Q: The target is the putative catalytic core domain of a MazG NTP pyrophosphohydrolase from Actinomycetes, and the site is a mostly helical surface with adjoining loops.

Target sequence: MELYECIRIINAWIENANGGTLAAQHDDAMRIMKISEELGEVTQAYIGFTGQNPRKGKTHTKDDVLKELADVTVTALCAIQHFTQDPTETEKVITDKIRHIMARSPEMLETH

Starting minibinder, 70 residues in three helices: MSELLEEALKYVEELFEVDITDPEAMAEVLRKLVEVLEKMRESGEDYDPEMERLFKAHKKYYEKIVEDLQ

This is the structural model for those sequences.
């Protein structure tokens, strides 16, 4: 199944679970704040991966960090889908952003 | 949208810009966010079961980062 169709399905599940009980601006805020929650989990996994707490040592692996980064990514894509309500537009938001980033350093387009 | 919720979103924006591999920087912004969410909890303003879950999640990871910085 295509990535953005999967994101549409996941977001539809989230919206159904909410039951439409939230005001539109409140629901928008909740989706954004879910991303910041996932960022905190990345930081926790990274602390454990690098062993920054000497009393605990290395409690996490690189795979744990990757898992949390994937959670951030999916959560952010679902938030975009929530705003666009159209997986074609969700994809366009992402691809336009990537093109913008690449345009800041033209040498990125010099493939080898 | 209430003033407290707008302030909370401002601190979420700050979190998006902080170096997430720098736990001291993360903790400082998280402290501000948790304080605003606590005010929302106390007032009941824009506060429902999902906001309660978000408050607890942010508070939990703030506390774990602070513990790890000791």
């Amino acid at each position: 199944m295509e990535l953005y169709e999967c994101i549409r399905i996941i977001n539809a599940w989230i919206e159904n679970a909410n039951g439409g009980t939230l005001a539109a601006q409140h629901d928008d805020a909740m989706r954004i704040m879910k991303i910041s929650e996932e960022l905190g989990e990345v930081t926790q996994a990274y602390i454990g991966f690098t062993g920054q707490n000497p009393r605990k040592g290395k409690t996490h692996t690189k795979d744990d960090v990757l898992k949390e980064l994937a959670d951030v990514t999916v959560t952010a894509l679902c938030a975009i889908q929530h705003f666009t309500q159209d997986p074609t537009e969700t994809e366009k938001v992402i691809t336009d952003k990537i093109r913008h980033i690449m345009a800041r350093s033209p040498e990125m387009l010099e493939t080898h | 949208m209430s003033e407290l919720l707008e302030e909370a979103l401002k601190y979420v924006e700050e979190l998006f810009e902080v170096d997430i591999t720098d736990p001291e920087a993360m903790a400082e912004v998280l402290r501000k966010l948790v304080e605003v969410l606590e005010k929302m909890r106390e007032s009941g303003e824009d506060y429902d079961p999902e906001m309660e879950r978000l408050f607890k999640a942010h508070k939990k990871y703030y506390e774990k980062i602070v513990e790890d910085l000791q």

How are edits judged?

A: Each is compared with the parent, the best design so far. All structures and outcomes are computed predictions, not measurements.

Q: In binder helix 3, Glu50 rests against target Met30. Gain, loss or no change from E50D?

A: No predicted change, so the parent stays. The shorter Asp50 keeps the charge and still reaches Met30.

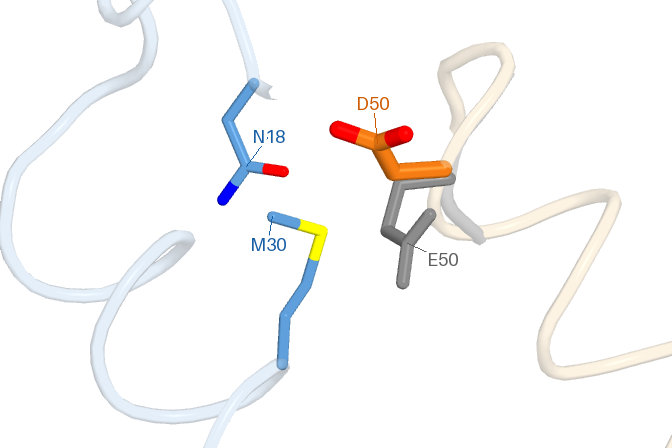
E50D near target Asn18 and Met30, with the old side chain gray, the new one orange and target residues blue. Throughout, dashed lines are the polar contacts of just the one model drawn; the text goes by what most predictions agree on, which may be fewer bonds.

Q: Leu33, in binder helix 2, grazes target Met33 and Ser36. Would binding be better or worse after L33F?

A: Worse, by prediction. No reliable binding arrangement emerges, so contacts cannot explain it; the ring may simply lack room.

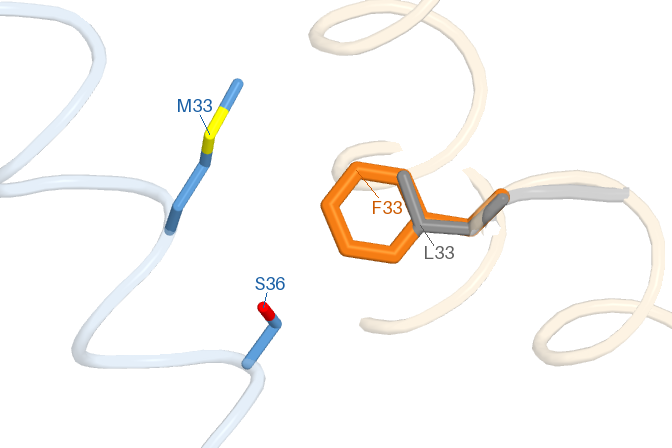
L33F beside target Met33 and Ser36.

Q: Binder Tyr61, in helix 3, lies against target Gly40 and Gln44. Does Y61H improve on the parent?

A: Yes, predicted binding improves, and this becomes the parent. His61 keeps both contacts, adds target Glu37 and Glu41, and hydrogen-bonds to Gln44 and the Glu37 backbone. A compact polar ring seems to suit this polar patch.

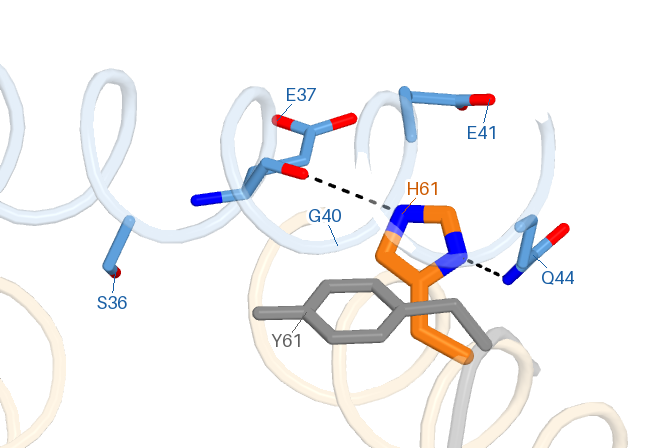
Y61H with target Ser36, Glu37, Gly40, Glu41 and Gln44.

Q: Binder Met26, in helix 2, touches target Thr43. Gain, loss or no change from M26Q?

A: No real change is predicted, so it isn't kept. Gln26 hydrogen-bonds to Thr43, but binder Ile20 loses its backbone bond there and binder Phe16 leaves target Leu39. These may cancel out.

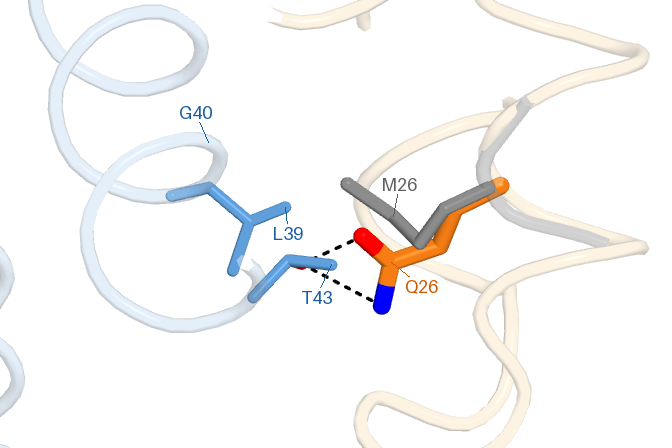
M26Q with target Leu39, Gly40 and Thr43.

Q: In helix 1, binder Leu9 meets target Ala29. Better or worse after L9F?

A: Much worse, the prediction says. Phe9 adds target Ile32 and Met33, while binder Val12 shifts from target Ser36 to Met33. Despite the extra contacts, the ring may wedge helix 1 out of position.

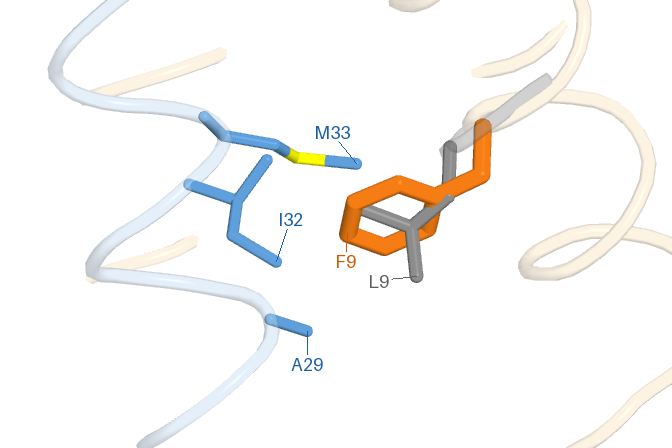
L9F with target Ala29, Ile32 and Met33.

Q: Binder Glu67, late in helix 3, only brushes target Arg55 and Lys56. Does E67D improve binding?

A: No, predicted binding is on a par, and the parent stands. Asp67 forms salt bridges with both and a backbone hydrogen bond to Arg55. Competition from water may leave these worth little.

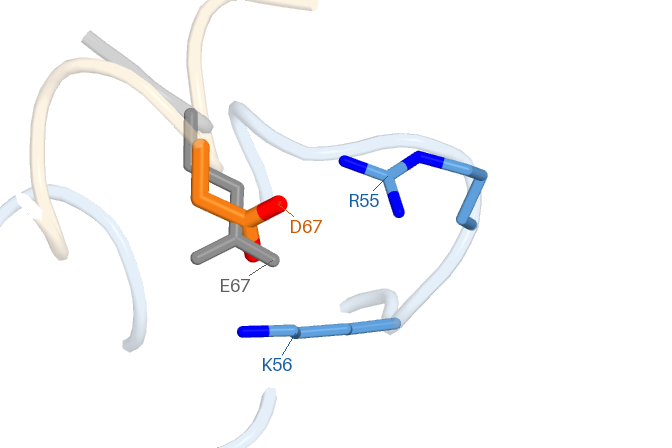
E67D with target Arg55 and Lys56.

Q: Binder Val12, in helix 1, contacts target Ser36, and binder Lys60, in helix 3, skims target Gln44. Gain, loss or no change from V12A with K60E?

A: A predicted gain, and both carry forward. Ala12 just grazes target Ile32, Met33 and Ser36, and Glu60 has no lasting contact. Binder Leu37 loses Met33, and binder His61 its bond to Gln44. The contacts don't explain the gain, and neither edit can be credited alone.

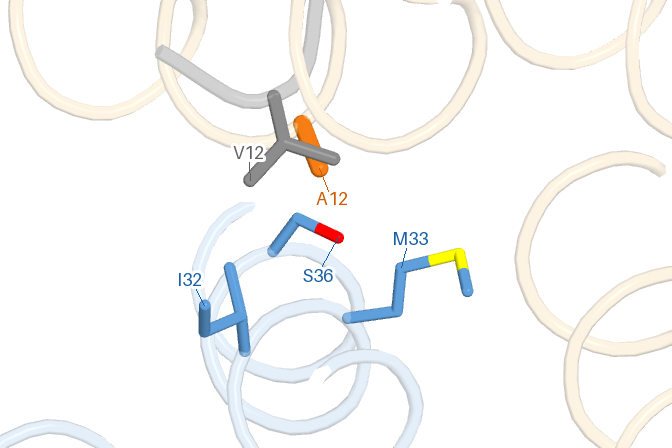
V12A with target Ile32, Met33 and Ser36.

Q: Binder Met26 now sits against target Leu39 and Thr43. Better or worse after M26K?

A: Far worse in the prediction, with no dependable placement of the binder. Since neutral glutamine was tolerated, a charge beside hydrophobic Leu39 is a plausible cause.

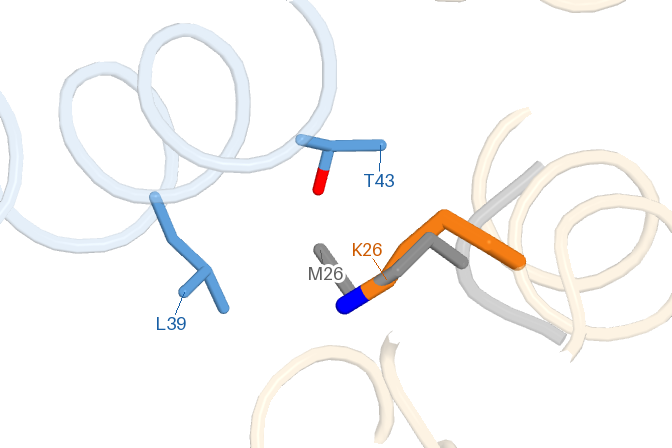
M26K with target Leu39 and Thr43.

Q: Binder Leu15, in helix 1, touches target Ser36; binder Leu54, in helix 3, touches target Met30 and Met33. Does L15H with L54F improve binding?

A: No, predicted binding falls sharply, and the complex's arrangement becomes uncertain. Histidine's polarity or phenylalanine's bulk could be responsible; this trial cannot separate them.

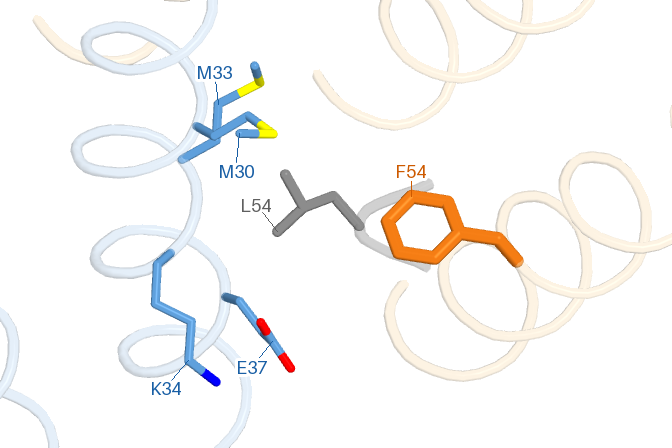
L54F overlaid on the parent's pose, with target Met30, Met33, Lys34 and Glu37.

Q: Near the binder's end, Asp68 touches target Ile47, hydrogen-bonds to Asn53 and pairs with Lys56. Binder Gln70 grazes target Arg55. Gain, loss or no change from D68E with Q70L?

A: A predicted loss. Glu68 retains those interactions and lies against Lys56, while Leu70 still hardly reaches Arg55. The contacts offer no clear reason.

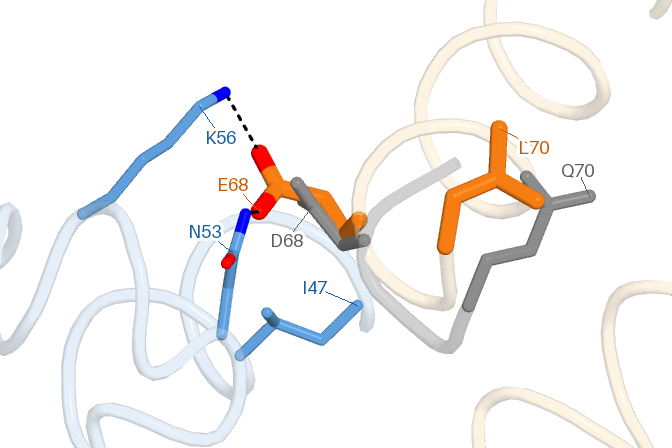
D68E and Q70L with target Ile47, Asn53 and Lys56.

Q: Binder Val36, in helix 2, has no consistent target contact. Better or worse after V36A?

A: Better, as modelled, making this the parent. Ala36 also stays off the target, but binder Leu15 gains target Leu39 and binder Leu37 regains target Met33, while binder Ile20 leaves target Val42. The smaller side chain may let the helices settle differently.

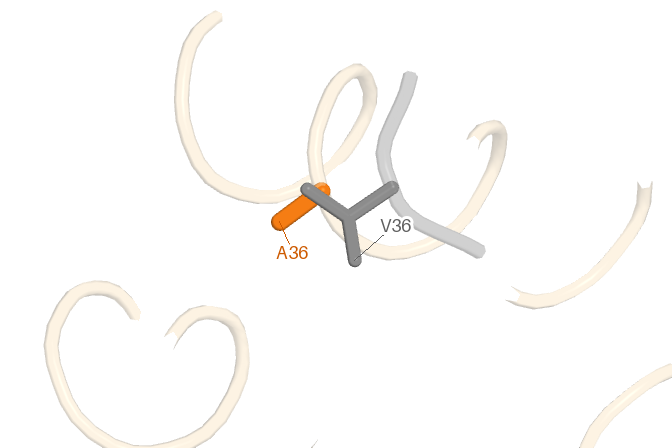
V36A, with no target residue close enough to draw.

Q: Binder Phe16, in helix 1, spans target Ile32, Ile35, Ser36 and Leu39; binder Met26 meets Leu39 and Thr43. Does F16L with M26Q improve binding?

A: No, predicted binding declines. Leu16 holds only Ile35, Gln26 bonds to Thr43 but leaves Leu39, and binder Leu15 loses Ser36 and Leu39. Thinner hydrophobic packing may be the cost, although binder Ile20 picks up target Leu39 and Val42.

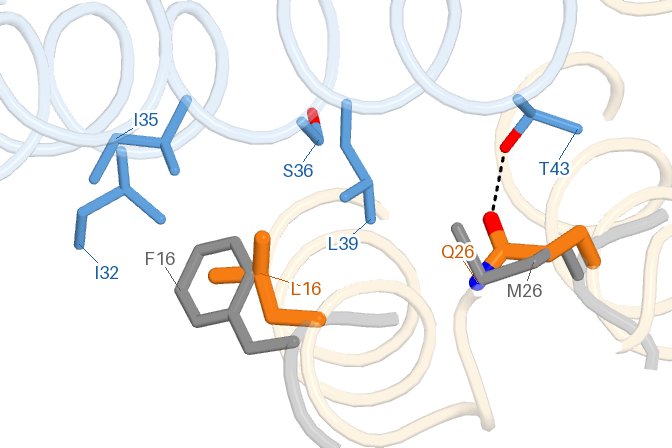
F16L and M26Q with target Ile32, Ile35, Ser36, Leu39 and Thr43.

Q: Binder Pro23, at the start of helix 2, rests on target Ile47. Gain, loss or no change from P23L?

A: A large predicted loss. Leu23 still touches Ile47, but binder Leu15 and Phe16 both lose target Leu39. Proline's rigidity may set the turn that positions helix 1.

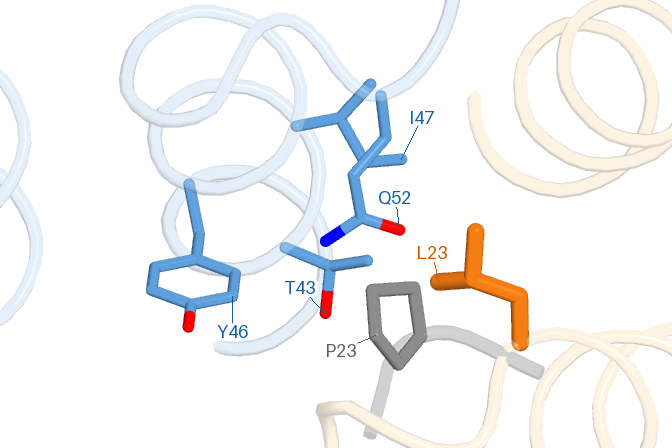
P23L with target Thr43, Tyr46, Ile47 and Gln52.

Q: Binder Glu13, in helix 1, scarcely reaches target Ile32. Better or worse after E13F?

A: Worse, according to the prediction, even though Phe13 settles against Ile32. That contact may not repay replacing a helix-friendly charged residue at the interface's edge.

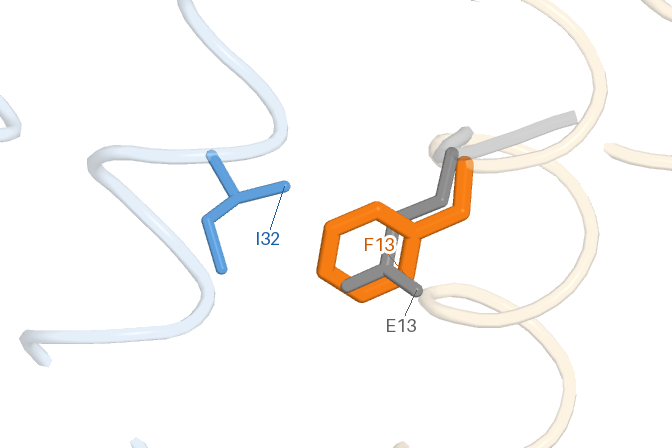
E13F beside target Ile32.

Q: Binder Phe16 still covers target Ile32, Ile35, Ser36 and Leu39. Binder His58, in helix 3, touches target Met33 and hydrogen-bonds to Ser36 and the Glu37 backbone. Does F16I with H58F improve on the parent?

A: No, predicted binding drops steeply. Ile16 keeps only Ile35 and Leu39, while Phe58 stays against Ser36 and Glu37 but loses Met33 and the hydrogen bonds. Leaving those polar groups unpaired is a likely cost, though this trial doesn't isolate it.

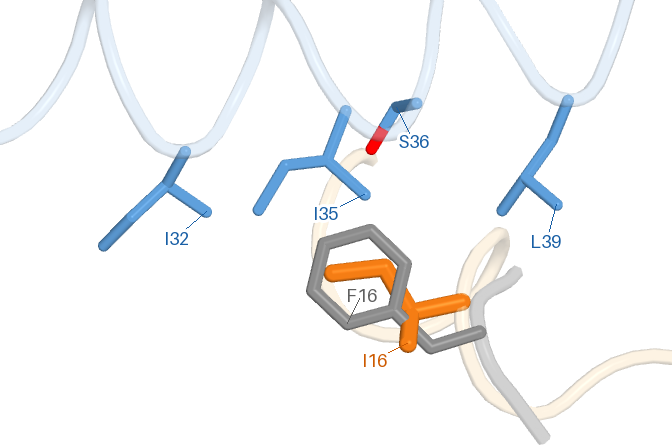
F16I with target Ile32, Ile35, Ser36 and Leu39.

Q: Binder Leu9 now contacts target Ala29, Ile32 and Met33. Gain, loss or no change from L9Y?

A: A heavy predicted loss. Tyr9 loses Met33, and binder Leu15 loses target Leu39. As with phenylalanine, an aromatic ring seems to fit this spot poorly.

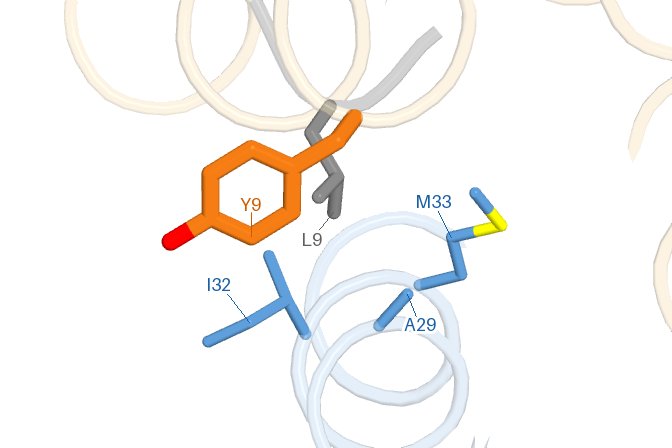
L9Y with target Ala29, Ile32 and Met33.

Q: With binder Phe16 lying across target Ile32, Ile35, Ser36 and Leu39, would binding be better or worse after F16L alone?

A: Neither; predicted binding is similar, and the parent stays. Leu16 holds Ile35 and Leu39, which may be enough. The earlier decline with M26Q therefore isn't due to F16L alone.

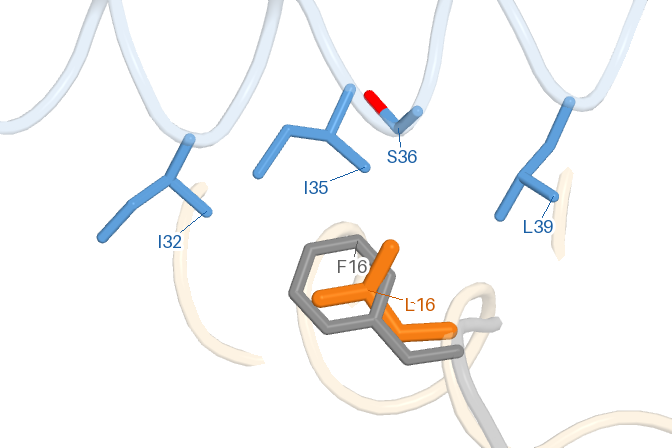
F16L with target Ile32, Ile35, Ser36 and Leu39.

Q: Which design is best overall?

A: The one carrying V12A, V36A, K60E and Y61H. It is predicted to bind far better than the start, with a confidently modelled interface.

Final sequence: MSELLEEALKYAEELFEVDITDPEAMAEVLRKLVEALEKMRESGEDYDPEMERLFKAHKEHYEKIVEDLQ

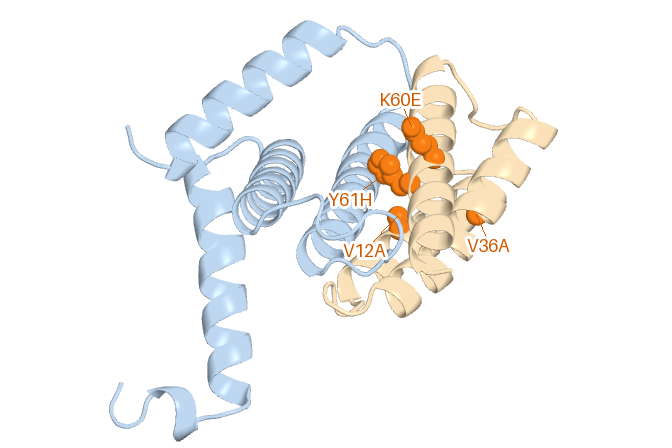
The final complex, with the target pale blue, the binder pale orange and side chains that differ from the start as orange spheres.

Q: What does this target want from a binder?

A: The predictions favor hydrophobic side chains along the target helix from Ala29 to Leu39, supplied by binder Leu9, Leu15, Phe16 (or leucine), Met26, Leu37 and Leu54. They favor histidines at binder positions 58 and 61, hydrogen-bonding around target Ser36 and Glu37. Binder Pro23 against target Ile47, and binder Asp68 beside target Asn53 and Lys56, are worth keeping. Alanine is preferred at binder position 36, and at 12 when paired with Glu60.

They disfavor aromatic rings at binder positions 9, 13 and 33, lysine at 26 and leucine at 23. L15H with L54F, F16I with H58F, F16L with M26Q and D68E with Q70L all fare worse as pairs. Added contacts alone are no sign of better predicted binding.